Side-chain replacements in a minibinder against an L7Ae-family protein

The target was the ribosomal protein L7Ae/L30e/S12e/Gadd45 domain-containing protein from a Tissierellia bacterium, possibly just one domain of it: MNSGEVWKTKVLSLLGFAAKSGNLVTGSFAVDRALKEGSIDLLLFSEETSKKTIASFLHQRDLPSAVLTDSATMSKLTGVSNRHVFAVKRGKLAEAMIKEISRR

The starting design was a 70-residue minibinder: MEEEELEALKEDYAMIIDRLIDDFSEETKERLREFFEEAMKNVKSEEELMKVFRKLLKRIDEVEKARKKQ

Structure prediction before any mutation:
């Protein structure tokens, strides 16, 4: 029996690796630019991200997405502070995260 | 960094690699694991470990792209 916490724990375990490997774009401005370049497969948001902001990014591209956890925890995992919007580049890390998100 | 801590990190990275390549053929998994293990022989810092990981991840993504060719 899976709980909603299992999928999130698994995605969070991969988030740090995405950041360390150069596969994570952080921050609204950088994510907006990266979406225009077209090699983003997944959008991730902190719990503090407004619904309006989330909708704005999803209207640009119809991509898988998830709200993960509070900004402080995301900062600890990614090594960047005060960020609410993240994007994962195309690749096996994004695929693994999307797979776990599909189980929520 | 202490040798024990570095070895624990190497094991953590190996676990992530295994998770990412789980759906590859056994032949491909063996080749990628051998590449990783050989590259890790002389890693003495987390910085070097991350460089190896980035190279392997790039290789993994190339393999995946070839498998999904349209």
């Amino acid at each position: 029996m899976n709980s909603g916490e299992v999928w999130k724990t698994k995605v969070l375990s991969l988030l740090g690796f995405a950041a360390k490997s150069g596969n994570l774009v952080t921050g609204s401005f950088a994510v907006d630019r990266a979406l225009k370049e077209g090699s983003i497969d997944l959008l991730l948001f902190s719990e503090e991200t407004s619904k309006k902001t989330i909708a704005s990014f999803l209207h640009q591209r119809d991509l898988p997405s998830a709200v993960l956890t509070d900004s402080a925890t995301m900062s600890k995992l990614t090594g960047v502070s005060n960020r609410h919007v993240f994007a994962v580049k195309r690749g096996k890390l994004a695929e693994a995260m999307i797979k776990e998100i599909s189980r929520r | 960094m202490e040798e024990e801590e570095l070895e624990a990190l190497k094991e953590d990275y190996a676990m992530i690699i295994d998770r990412l390549i789980d759906d590859f053929s056994e032949e491909t998994k063996e080749r990628l694991r051998e590449f990783f293990e050989e590259a890790m022989k002389n890693v003495k810092s987390e910085e070097e470990l991350m460089k190896v990981f980035r190279k392997l991840l790039k290789r993994i993504d190339e393999v995946e792209k070839a498998r999904k060719k349209q």

The site was mostly helical. One stretch of the target offered Leu14, Phe17, Lys20 and Ser21, and another offered Lys92, Leu93, Glu95 and Glu100. The binder met them with its first helix, the loop after it and its third helix. All structures here, and the effect of every replacement, were computed rather than measured. Each mutant was built on the running best and compared with it.

In the Arg19Met mutant, the binder's predicted hold on the target was far stronger. Arg19, in the first helix, had rested against target Leu14 and formed a salt bridge with Glu100. Methionine gave up the salt bridge but packed against both residues and also reached target Lys10. A flexible nonpolar chain probably suited this surface of leucine and side-chain methylene groups better than a charged one did. This mutant became the running best.

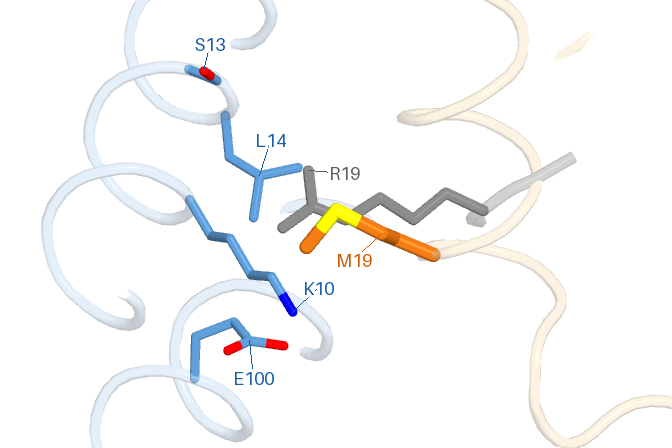
Arg19Met, with the old side chain in gray, the new one in orange, and target Lys10, Ser13, Leu14 and Glu100 in blue. Throughout, dashed lines are the polar contacts of just the one model drawn; the text follows the consensus of the predictions, so the two can differ.

Due to Arg54Glu, the modelled interaction was undermined. In the third helix, Arg54 had lain against target Ser21 and hydrogen bonded to the backbone of Lys20, whereas glutamate hardly reached either. Hydrogen bonds from binder Leu20 and Asp61 to target Lys92 also disappeared. Glutamate is shorter and cannot donate a bond to a backbone carbonyl, so it may have been a poor match here. Arg54 stayed.

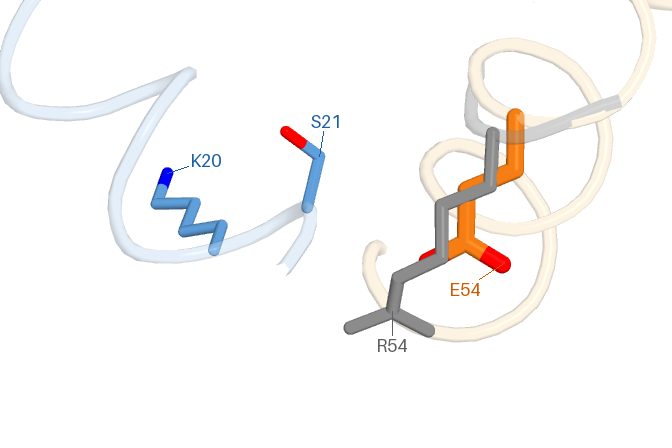
Arg54Glu beside target Lys20 and Ser21.

The computed verdict on Leu20Asp was greatly reduced binding. Leu20, in the first helix, had nestled against target Lys92 and Leu93. The mutant could not be placed reliably on the target, so there were no new contacts to read, but burying a carboxylate where a leucine had been was a likely cost.

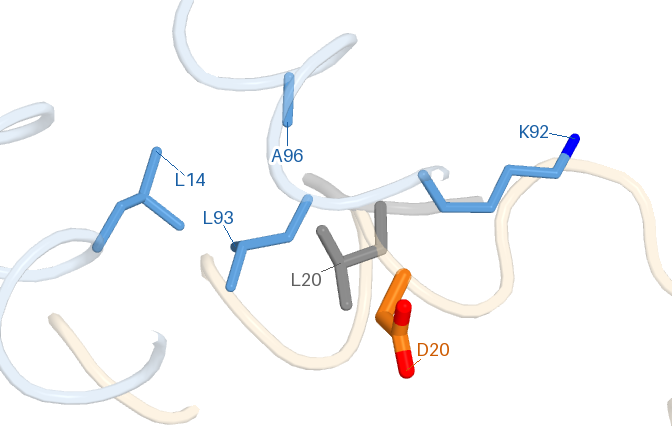
Leu20Asp with target Leu14, Lys92, Leu93 and Ala96.

In the mutant combining Asp12Glu, Ile16Ala and Arg54Lys, the predicted hold was stronger. In the first helix, Asp12 had only grazed target Phe17, and the longer glutamate packed against it. Ala16 kept isoleucine's contact with Phe17 but not with Leu14. Lys54 still lay on target Ser21, without arginine's hydrogen bond. The bonds from binder Leu20 and Asp61 to target Lys92 were lost here too, so losing them did not always mean a worse design. A better fit around Phe17 was plausible, though no replacement could take sole credit. All three were carried forward.

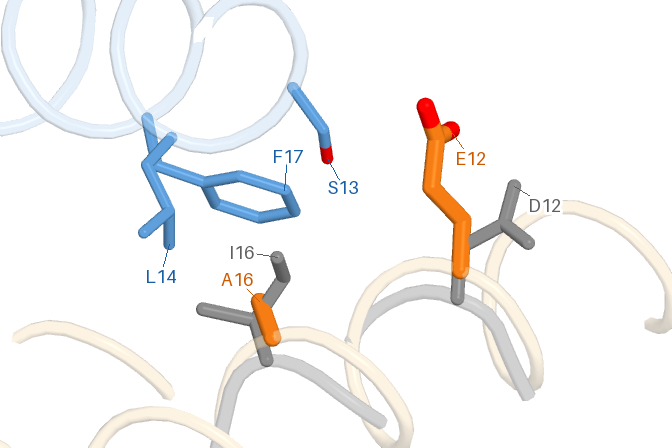
Ile16Ala and Asp12Glu near target Ser13, Leu14 and Phe17.

Due to Glu12His and Asp23Leu together, the predicted interaction was weakened. Histidine still touched target Phe17. In the binder's loop, however, Asp23 had formed a salt bridge with target Lys92, and leucine merely brushed Glu95 and Lys99. Several close approaches between like charges went away without rescuing the mutant. The lost salt bridge was the more visible suspect, although histidine may have contributed.

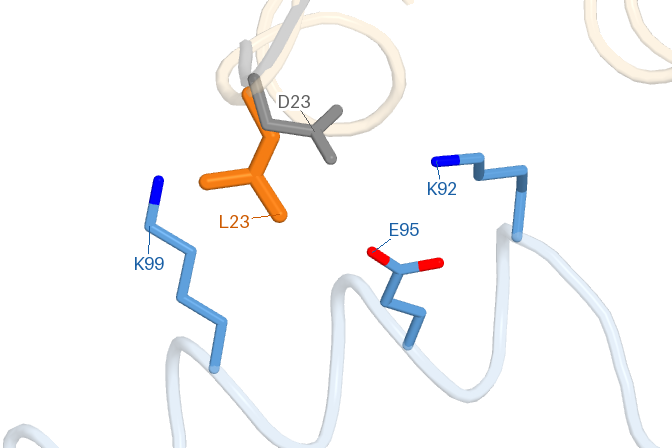
Asp23Leu with target Lys92, Glu95 and Lys99.

The verdict on Glu12Val, Asp22Leu and Phe53Ile was a large drop in predicted binding, and no dependable complex emerged. In the running best, Glu12 and the third helix's Phe53 had both contacted target Phe17, Phe53 had also covered Ser21, and Asp22 in the loop had paired with target Lys99. The mutant thus removed an aromatic ring and a charge pair at once, and the blame could not be divided.

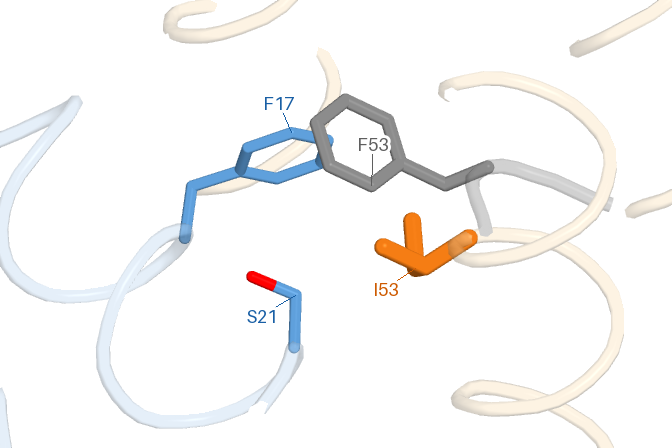
Phe53Ile beside target Phe17 and Ser21.

In the Glu12Ala mutant, the binder's expected hold was weaker. Glutamate had leaned on target Phe17, while alanine scarcely reached it. This single replacement suggested that length was useful at position 12, perhaps because glutamate's methylene groups can lie along a ring while its charge stays in water.

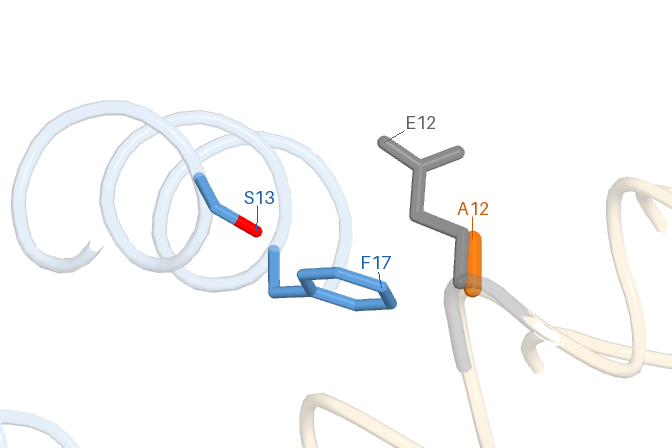
Glu12Ala near target Ser13 and Phe17.

Due to Phe24Glu, Phe53Tyr and Ile60Ala, the modelled interaction was severely undermined. Phe24 in the loop and Ile60 in the third helix had both pressed against target Lys92. The replacements took away much of that nonpolar cover and added a hydroxyl to the ring facing target Phe17 and Ser21. Any of these could have hurt, and the mutant's placement was too uncertain to say which did.

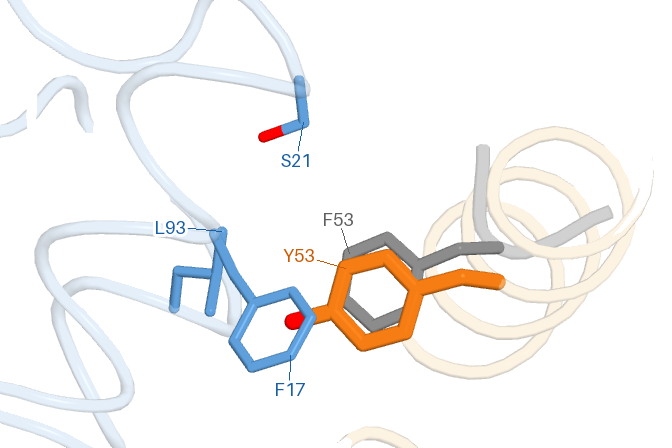
Phe53Tyr with target Phe17, Ser21 and Leu93.

The computed verdict on Met19Val was reduced binding. Methionine had spanned target Lys10 and Leu14, but valine retained only Lys10. Binder Leu20 picked up a contact with Leu14, evidently without making up the difference. The short, branched valine probably lacked the reach this position needed, and Met19 was kept.

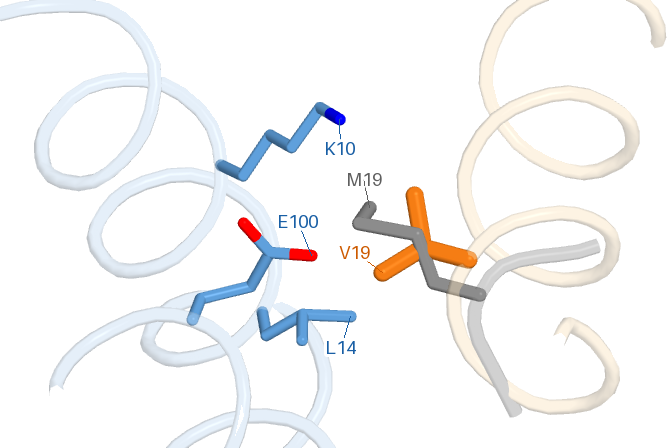
Met19Val with target Lys10, Leu14 and Glu100.

In the Leu20Lys mutant, the predicted hold was far weaker. Leucine's packing against target Lys92 and Leu93 gave way to a complex with no trustworthy geometry. Lysine would have brought a positive charge into a nonpolar contact next to a target lysine. Since aspartate had also fared badly, the trouble seemed to go beyond the sign of the charge.

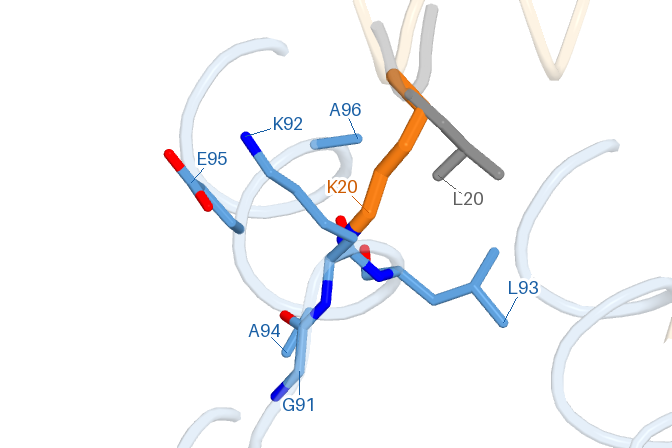
Leu20Lys, overlaid on the earlier design's pose, beside target residues Gly91 through Ala96.

Due to Phe53Leu and Lys54Leu, the computed interaction was greatly weakened. Leu53 still met target Phe17 but no longer Ser21, and binder Met50 lost its contact with Ser21 too. Leu54 stayed against that serine, and binder Leu57 gained a contact with Phe17. Nonpolar character alone was apparently not enough here. The broad ring may have filled the space better, though removing the charge at position 54 could also have mattered.

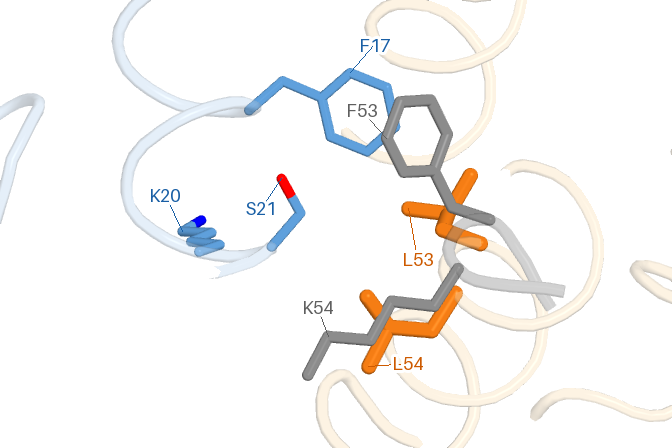
Phe53Leu and Lys54Leu facing target Phe17, Lys20 and Ser21.

The verdict on Phe53Met, Asp61Gln and Glu64Phe was sharply reduced binding in the prediction. Along the third helix, Gln61 gained packing against target Gly91 and Lys92 and a hydrogen bond to the Lys92 backbone. Phe64 traded glutamate's salt bridge with Lys92 for packing against Gly91, Lys92 and Glu95. Binder Leu20 regained its bond to Lys92 and touched Phe17. Across the site, however, binder positions 50 and 53 lost target Ser21, and Tyr13 and Ala16 lost Phe17. The gains around Lys92 seemingly could not offset these losses.

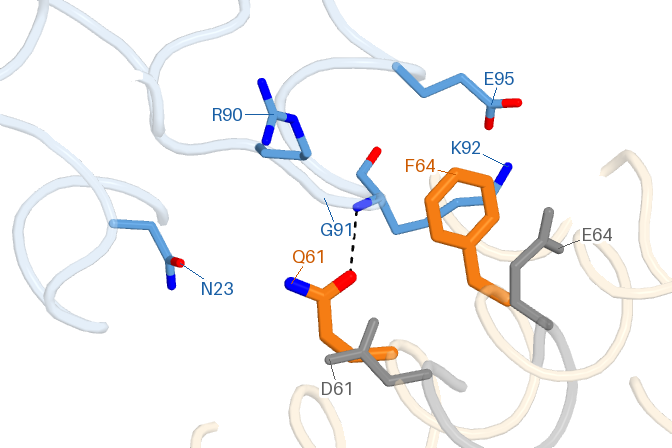
Glu64Phe and Asp61Gln with target Asn23, Arg90, Gly91, Lys92 and Glu95.

In the mutant with Leu20Trp and Leu57His, the modelled hold was much weaker, and the binder found no well-defined position. The two leucines had approached target Leu93 from the first and third helices. Tryptophan may have overfilled that space, or histidine may have been too polar for it.

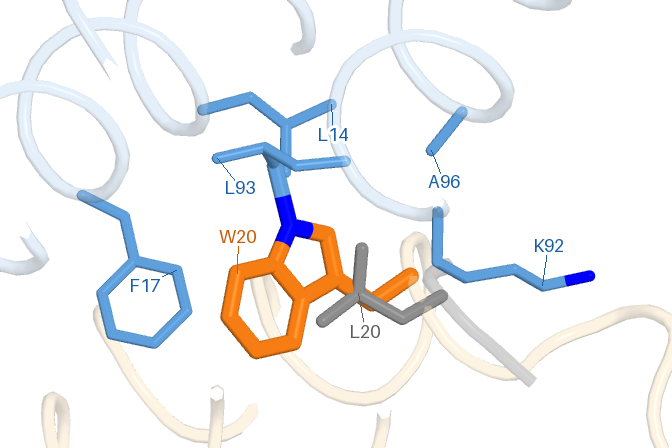
Leu20Trp among target Leu14, Phe17, Lys92, Leu93 and Ala96.

Due to Leu20Tyr alone, the predicted interaction was badly undermined. Again no reliable arrangement replaced leucine's contacts with target Lys92 and Leu93. Taken with the acidic, basic and tryptophan replacements, this suggested a snug nonpolar spot that tolerated neither charge nor a large ring. Leu20 remained.

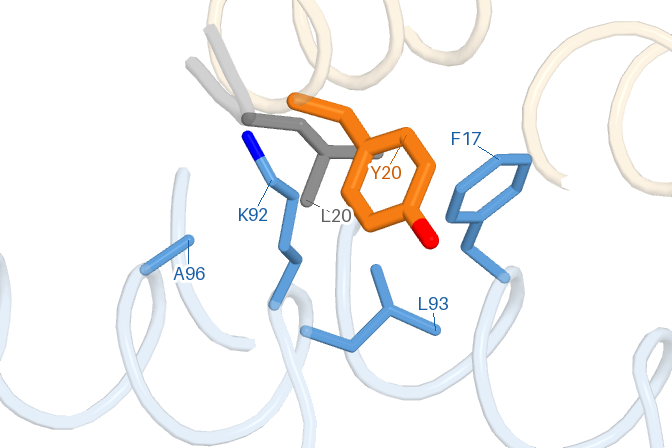
Leu20Tyr with target Phe17, Lys92, Leu93 and Ala96.

The computed verdict on Glu12Tyr, Met19Gly and Glu46Gln was greatly reduced binding. Glu12 had rested on target Phe17, Met19 had covered Lys10 and Leu14, and Glu46 in the third helix had formed a salt bridge with target Lys20. Glycine has no side chain to pack and tends to destabilize helices, while glutamine lacks the charge for that bridge. Both were plausible costs, but the mutant's position was too uncertain to separate them from any effect of tyrosine.

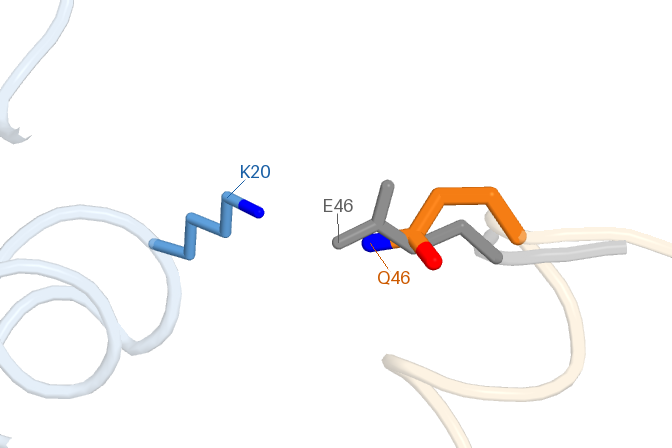
Glu46Gln, overlaid on the earlier design's pose, beside target Lys20.

In the mutant with Asp61Asn and Glu64Asp, the predicted hold was stronger. Asp61 had made no lasting contact in the running best, whereas asparagine, whose amide can donate a hydrogen bond, engaged the backbone of target Lys92. Asp64 kept the salt bridge to Lys92 and added packing against it, though it still sat near the like-charged Glu95. Binder Leu20 recovered its backbone hydrogen bond to Lys92, and binder Lys68 formed a salt bridge with target Glu95. The pair probably let the third helix settle more closely, and both were kept without their shares being separated.

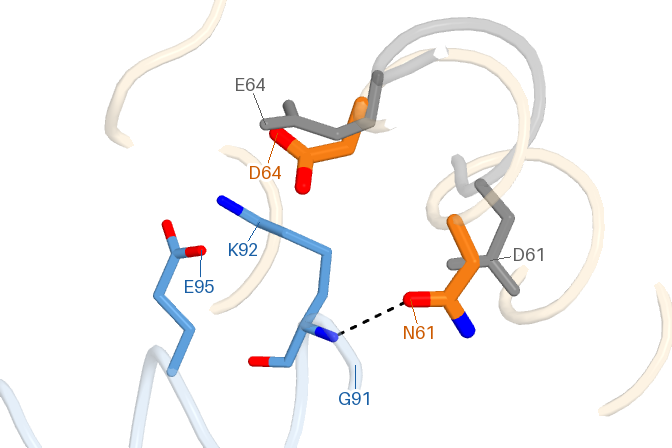
Glu64Asp and Asp61Asn with target Gly91, Lys92 and Glu95.

That mutant was the best overall, with a confidently modelled interface and far better predicted binding than the start. It carried Asp12Glu, Ile16Ala, Arg19Met, Arg54Lys, Asp61Asn and Glu64Asp, giving this sequence: MEEEELEALKEEYAMAIDMLIDDFSEETKERLREFFEEAMKNVKSEEELMKVFKKLLKRINEVDKARKKQ

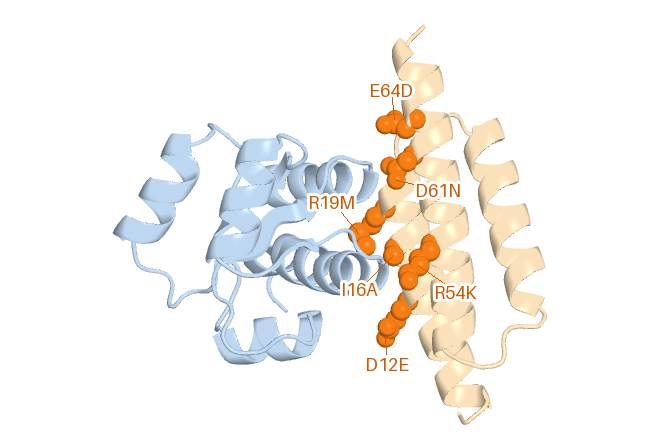
The final complex, with the target in pale blue, the binder in pale orange and the side chains that differ from the start as orange spheres.

Against this target, the predictions favored a close nonpolar fit over Leu14, Phe17 and Leu93. On the binder, that meant a long, flexible methionine at position 19, leucine at 20 and probably at 57, and phenylalanine at 53 spanning target Phe17 and Ser21. Charges and large rings were best avoided at 20. Every mutant that replaced Phe53 fared far worse, although each carried other replacements too. Glutamate did better than alanine at 12, and the favored designs kept a long basic side chain at 54, where an acid hurt.

Around target Lys92, the predictions favored designs with nonpolar cover from binder Phe24 and Ile60, short acids at 23 and 64, and asparagine at 61 reaching the target backbone. At the rim, binder Asp22, Glu46 and Lys68 paired with target Lys99, Lys20 and Glu95, respectively. None of these was tested alone, but every mutant that removed an acid paired with a target lysine lost ground, so the predictions favored keeping those charge pairs around the nonpolar center.